The target was an ASCH domain-containing protein, and the binder a three-helix minibinder of 66 residues.

Target sequence: MNVRDIQIRELPSLFEVEESEQILLFSIKPEFSELILSGKKTVELRKQVPKKKSRYAIIYESSPSKGITGLFVIKSIQVKPIREISRLLSEACVSSQFLGEYYRGYNKGVVIEIENAFRFERKMSLYALRELMDFAPPQDFCYFDVNLVQEVLR

Starting binder sequence: MSRREERRLLERLRRLARRELGIDDEAFRRAVEQVREAGDPDGRFSRRAIIALLLLLMASGRRARR

Folding the sequences together gives this model.
Amino acid sequence: MNVRDIQIRELPSLFEVEESEQILLFSIKPEFSELILSGKKTVELRKQVPKKKSRYAIIYESSPSKGITGLFVIKSIQVKPIREISRLLSEACVSSQFLGEYYRGYNKGVVIEIENAFRFERKMSLYALRELMDFAPPQDFCYFDVNLVQEVLR
Amino acid sequence: MSRREERRLLERLRRLARRELGIDDEAFRRAVEQVREAGDPDGRFSRRAIIALLLLLMASGRRARR
Repeated sequence: MNVRDIQIRELPSLFEVEESEQILLFSIKPEFSELILSGKKTVELRKQVPKKKSRYAIIYESSPSKGITGLFVIKSIQVKPIREISRLLSEACVSSQFLGEYYRGYNKGVVIEIENAFRFERKMSLYALRELMDFAPPQDFCYFDVNLVQEVLR
Repeated sequence: MSRREERRLLERLRRLARRELGIDDEAFRRAVEQVREAGDPDGRFSRRAIIALLLLLMASGRRARR
């Protein structure tokens, strides 16, 4: 198996979690996805805290790419005051202006620290995903759910 | 999942992997075995194993070419 940054032992570790635990999936613009996958972007910024804990997040690249291109390992998810987040511009690969607009009207934001990122050799397109499961790209994030695969078996 | 459901899902995945990812049948079979070896000792192919297989196939899509 020629997997650049993914070891076979790492993939099975997804099953060491409880049966009910989910794998996060984020919709991410292609340019930011590339920054994550190259290791330059180590912080992802959001407004909503995921209610269910997850160690892994699948990257769904939004338009124009429209597909799954990799995954990342979550180091932590923390709510922080905007003042503290403004010190993470480099890690988040965003400008101060972008941060200000993104968090307009917010006192706190959600900081997702990325431990590692793994680029898949091939993109799984939105259309191919829909052949396997009932998949709709989320506005922000959702859970990549084993039950979606089961729907295809019907 | 039943053995029948497992066979149907794996056959769908095999066709998809060949068409979309360029993975030939030999490479697909090896990927399935890798996931089985890393999973339950009794050889059962769980629903989480299907997710792992999908991720593994996406990570290794070049195996159909030499």

The site was largely hydrophobic, with charged residues around it. Binder helix 1 lay against target M124, A128, L132, V149 and L153, while helix 3 covered target F15, I58, I68, F120 and F144. All structures and outcomes described here were computed, and none was measured. Each mutant was made from the best design so far, the incumbent, and compared with it.

## Mutant 1: G61W

Binder G61, in the loop after helix 3, only grazed target E121 and R122. With tryptophan there, the mutant ranked worse than the starting design and could not be placed reliably on the target. The large ring may have been too bulky for this spot.

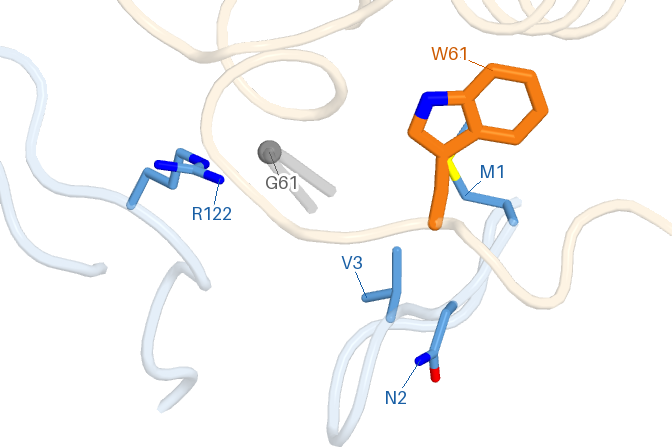
G61W laid onto the earlier pose near target V3 and R122, with the old residue gray, the new one orange and the target's residues blue. Throughout, dashed lines are the polar contacts of just the one model drawn; the text goes by what most predictions agree on, which may be fewer bonds.

## Mutant 2: L57I, M58F, S60R, G61A

Binder M58 rested against target I68, F120 and M124 and formed backbone hydrogen bonds with E121 and R122. Binder L57 had no lasting contact, S60 brushed target E121, and G61 brushed E121 and R122. This mutant scored far below the incumbent, and its binding mode was uncertain. Crowding at the end of helix 3 was plausible, but no single replacement could be blamed.

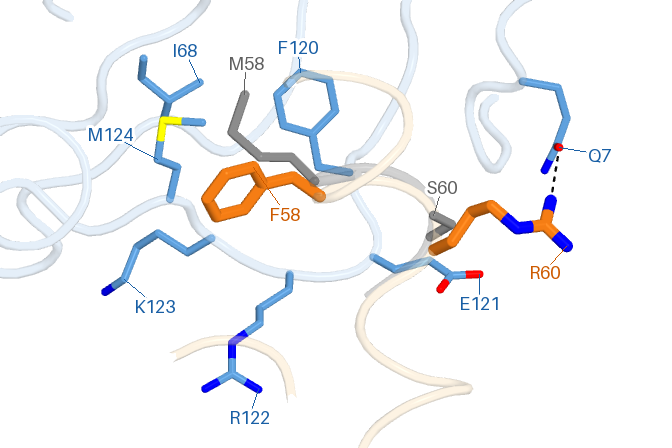
M58F and S60R near target I68, F120, E121 and M124.

## Mutant 3: L55F

Binder L55, in helix 3, touched target I58 and F120. Phenylalanine was predicted to be tolerated, with no clear gain, and was not kept. The ring retained both contacts and reached target F144, while binder L54 lost its own contact with F144. One hydrophobic contact may simply have displaced another.

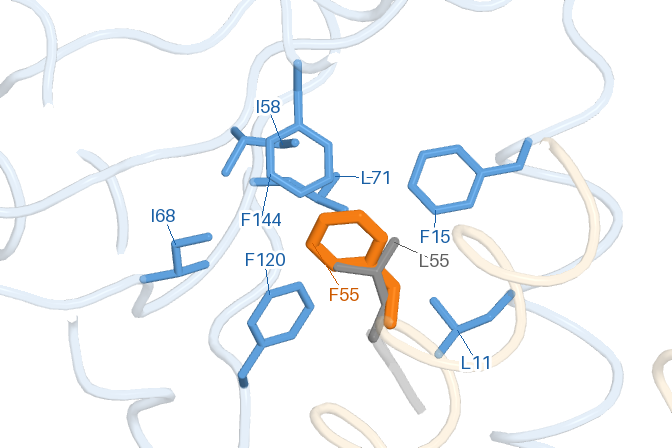
L55F among target I58, F120 and F144.

## Mutant 4: L21Y

In helix 1, binder L21 lay against target R122 and M124, and its backbone hydrogen-bonded to R122. The tyrosine mutant was predicted to bind more weakly. No dependable complex emerged, so a poor fit for the larger, more polar ring was only a guess.

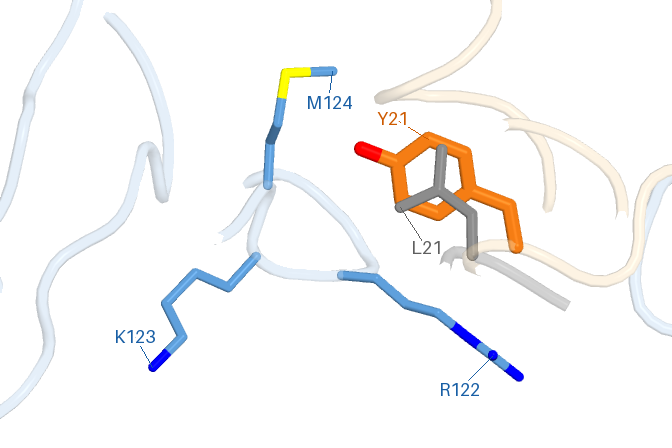
L21Y beside target R122, K123 and M124.

## Mutant 5: L9M, R47W, L56I, M58S

Binder L9, in helix 1, contacted target V149 and L153. In helix 3, R47 met target V146 and Q150, L56 met target I8 and L11, and M58 met target I68, F120 and M124. The combination came out behind in the prediction, without a trustworthy placement. Serine probably gave up methionine's hydrophobic packing, though the other replacements could also have contributed.

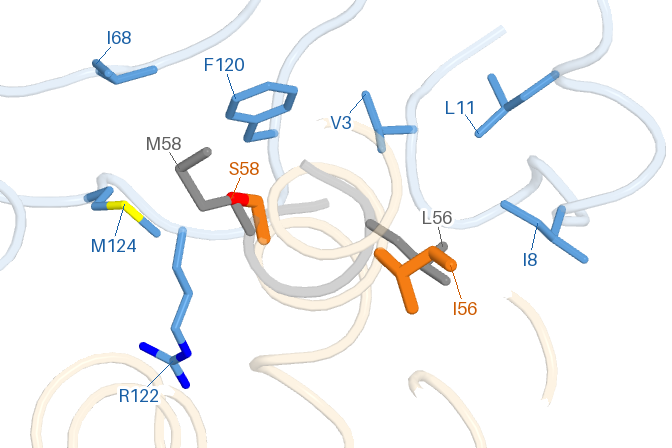
M58S and L56I near target I8, L11, I68, F120 and M124.

## Mutant 6: Q34E

Binder Q34, in helix 2, leaned on target I8. The glutamate mutant scored about level with the incumbent, which stayed in place. Glutamate also touched I8, suggesting that a similar shape sufficed despite the added charge.

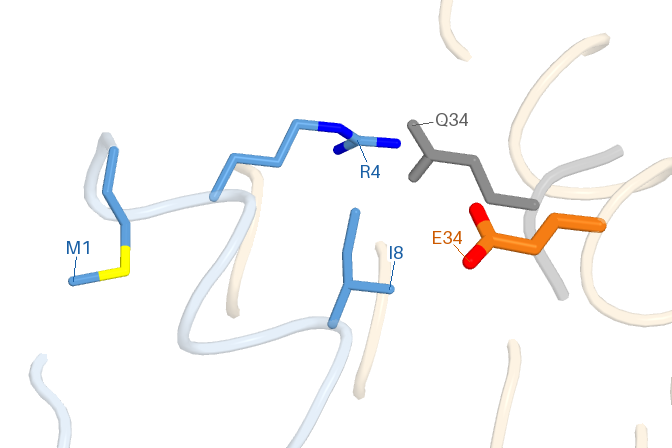
Q34E near target R4 and I8.

## Mutant 7: E20L, R63F

Binder E20, in helix 1, touched target A128 and sat near the like-charged E131. Binder R63, in the tail, skimmed target N2. Together, the two hydrophobic replacements were predicted to be damaging, and the binder's position became uncertain. Any relief of charge repulsion was apparently outweighed, though the cost could have come from either position.

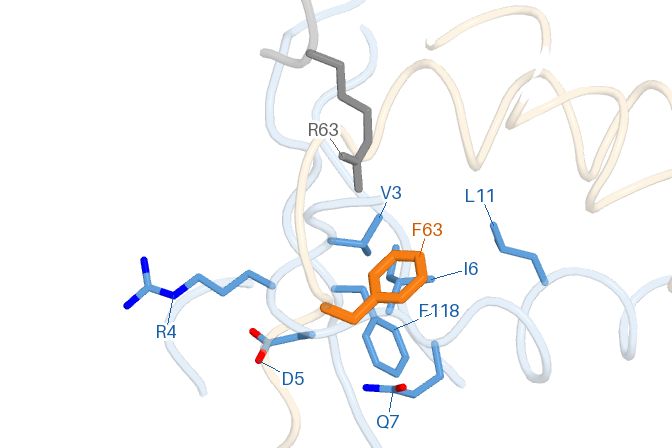
R63F laid onto the earlier pose near target V3, I6, L11 and F118.

## Mutant 8: A31H

Binder A31, in helix 2, made no consistent contact with the target. The histidine mutant ranked better and became the incumbent. H31 only brushed target I8. Meanwhile binder Q34 lost its contact with I8, L55 lost target F120, and M58 lost its backbone hydrogen bond to target E121. These contacts did not explain the improvement.

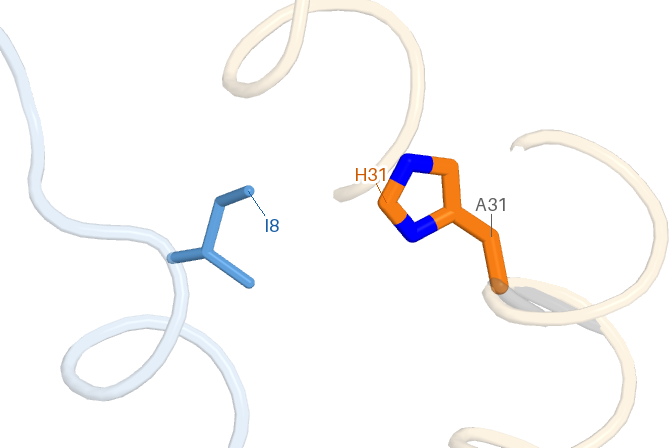
A31H near target I8, with the old binder laid onto the new pose.

## Mutant 9: I51V, S60G

In the incumbent's helix 3, I51 touched target F144, D145 and V146, and S60 grazed target I8. Shortening both gave a mutant that scored below the incumbent. V51 kept only F144, and G60 lay lightly against target E121. Reduced packing by valine or a helix loosened by glycine could each have been responsible.

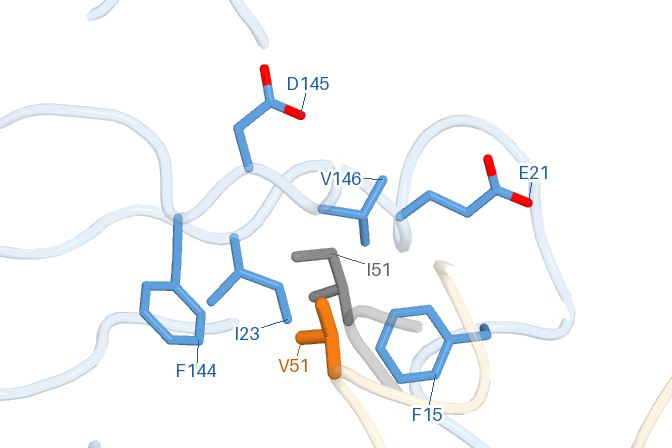
I51V near target F144, D145 and V146.

## Mutant 10: L16V, A64P

Binder L16, in helix 1, contacted target M124, A128 and L132, whereas A64 in the tail had no stable partner. This mutant was predicted to bind more tightly, and both replacements were carried forward with H31. V16 kept M124 and L132 and exchanged A128 for target E131, while P64 just reached target R122. Binder I51 lost target F144 and D145. Valine may have let helix 1 settle differently, or proline may have stiffened the tail; neither was tested alone.

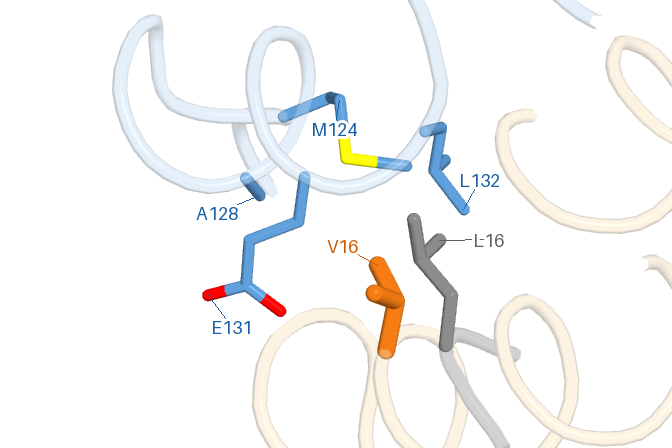
L16V beside target M124, A128, E131 and L132.

## Mutant 11: R12F, R65W

Binder R12, in helix 1, hydrogen-bonded to the backbone of target E131 and rested on L132. Binder R65, in the tail, had no regular contact. With aromatic rings at both, the mutant came out far behind in the prediction, and no reliable arrangement was found. Phenylalanine's side chain could not supply that hydrogen bond, a likely cost, although the tryptophan may also have mattered.

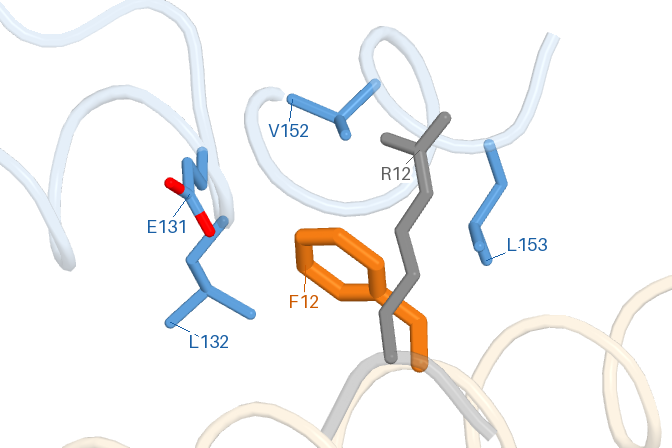
R12F near target E131, L132, V152 and L153.

## Mutant 12: M1F, L9Q, L54F, R65K

Binder M1 skimmed target Q150, L9 touched target V149 and L153, L54 in helix 3 touched target F144, and R65 had no lasting partner. The mutant ranked worse and was dropped. F54 nevertheless reached target I68, M124, L129 and L132 as well as F144, and F1 settled against Q150. However, Q9 lost V149, binder M58 lost I68, and binder R12 lost its hydrogen bond. The ring at 54 may have displaced useful neighbours, or polar glutamine may have suited its hydrophobic patch poorly.

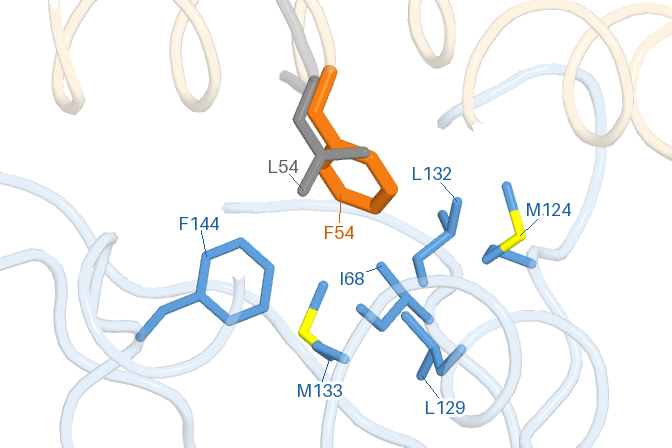
L54F among target I68, M124, L129, L132 and F144.

## Mutant 13: E20H, I51K

Binder E20 touched target A128 and hydrogen-bonded to S125 and, through its backbone, to R122. Binder I51 contacted target E21, I23 and V146. The pair came out about even in the prediction and was not adopted. H20 traded the S125 bond for one to target E131, and K51 kept I23 and V146. Lysine's long hydrocarbon stem may have stood in for isoleucine, or the two effects may have cancelled.

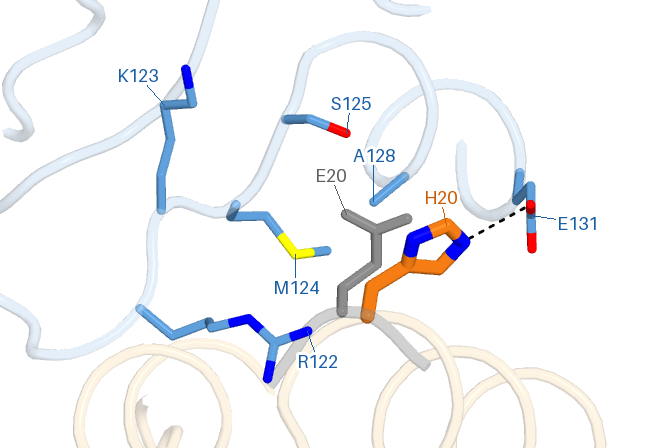
E20H near target R122, S125, A128 and E131.

## Mutant 14: M58I

Binder M58 still nestled among target I68, F120 and M124. Isoleucine, the only replacement here, was predicted to be damaging. It kept F120 and M124 but lost I68, suggesting that a shorter, branched side chain could not reach as far as flexible methionine.

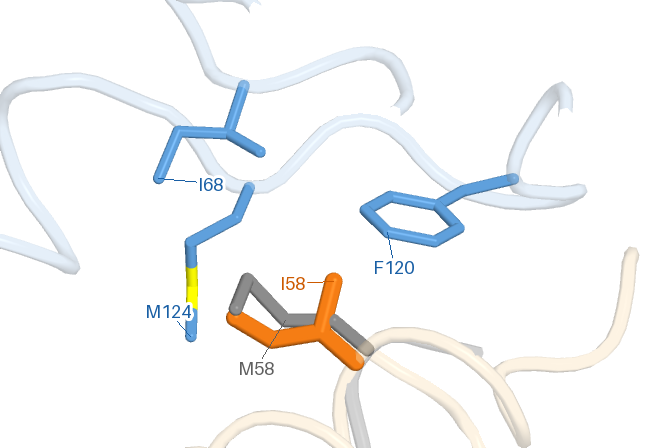
M58I beside target I68, F120 and M124.

## Mutant 15: L9F, D24E, Q34R, G61A

Binder L9 lay against target V149 and L153, loop residue D24 had no steady partner, Q34 touched target I8, and G61 grazed target E121 and R122. The mutant scored above the incumbent and replaced it. F9 added target L132 to its contacts, and A61 rested on R122. Binder E24 remained free, R34 only brushed target P12, and R63 gained a salt bridge with target E121. Fuller packing at positions 9 and 61 was a plausible reason, though no replacement was isolated.

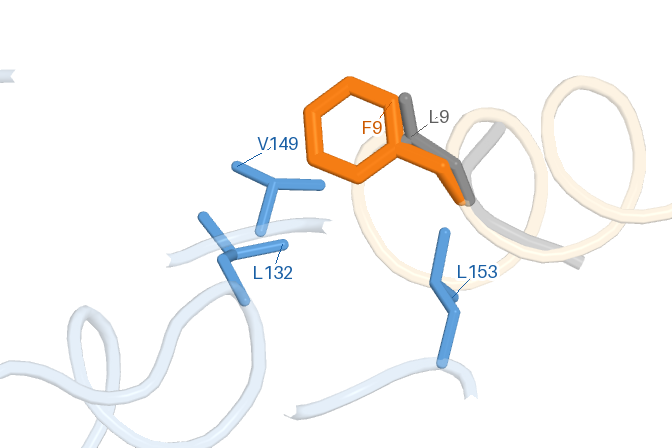
L9F among target L132, V149 and L153.

## Mutant 16: A38Y, R47M, R48D, L55I

Binder A38, in helix 2, had no persistent contact. In helix 3, R47 touched target V146 and hydrogen-bonded to N147, R48 met target E19, and L55 met target I58. This mutant was predicted to bind far more weakly and could not be positioned with confidence. Aspartate may have repelled E19, and methionine lacked arginine's hydrogen-bonding groups, but the individual effects could not be separated.

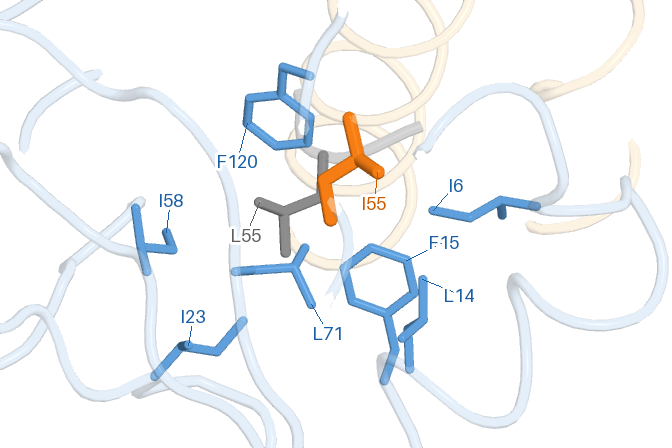
L55I near target F15, I58, L71 and F120.

## Mutant 17: M58I

M58I was tried on the newer incumbent, where binder M58 again touched target I68, F120 and M124. The mutant ranked far worse. Isoleucine again lost I68, and binder E20 lost its hydrogen bond to target S125. New contacts from binder A38 to target F15 and from binder L56 to target I8 apparently did not compensate, which strengthened the case for methionine's reach.

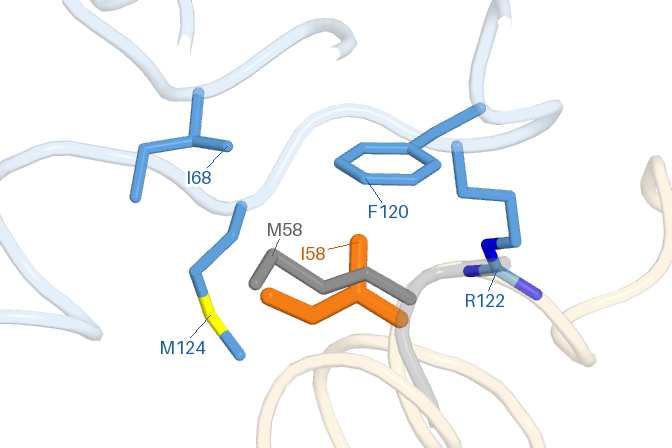
M58I near target I68, F120, R122 and M124.

## The final design

The best design was mutant 15, which carried L9F, L16V, D24E, A31H, Q34R, G61A and A64P. It ranked far better than the start, and its interface was predicted with confidence.

Final binder sequence: MSRREERRFLERLRRVARRELGIEDEAFRRHVERVREAGDPDGRFSRRAIIALLLLLMASARRPRR

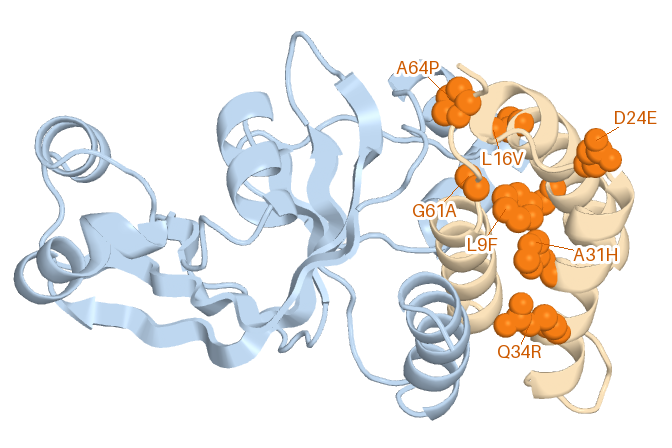
The whole final complex, with the target pale blue, the binder pale orange and the side chains that differ from the start as orange spheres.

## What the target wanted from a binder

The predictions favored two hydrophobic helical faces. On binder helix 1, F9, L13 and V16 gathered around target L132, and L21 covered target M124. On helix 3, I51 and L54 met target F144, and L55 met target I58, where phenylalanine was also tolerated. The clearest preference was for long, flexible methionine at binder position 58, reaching target I68 beside F120 and M124.

Around this core, the favored design used polar side chains: binder R12 and R19 for target E131, E20 for target S125, R47 for target N147, and R63 for target E121. It also kept a small residue at binder position 61 and histidine at 31, whose predicted benefit went unexplained.

Single replacements argued against isoleucine at binder position 58, tryptophan at 61 and tyrosine at 21. Combined ones warned, less firmly, against removing the arginines at 12, 47 and 48, shortening I51, or making position 9 polar. Extra contacts alone were no guarantee of tighter predicted binding.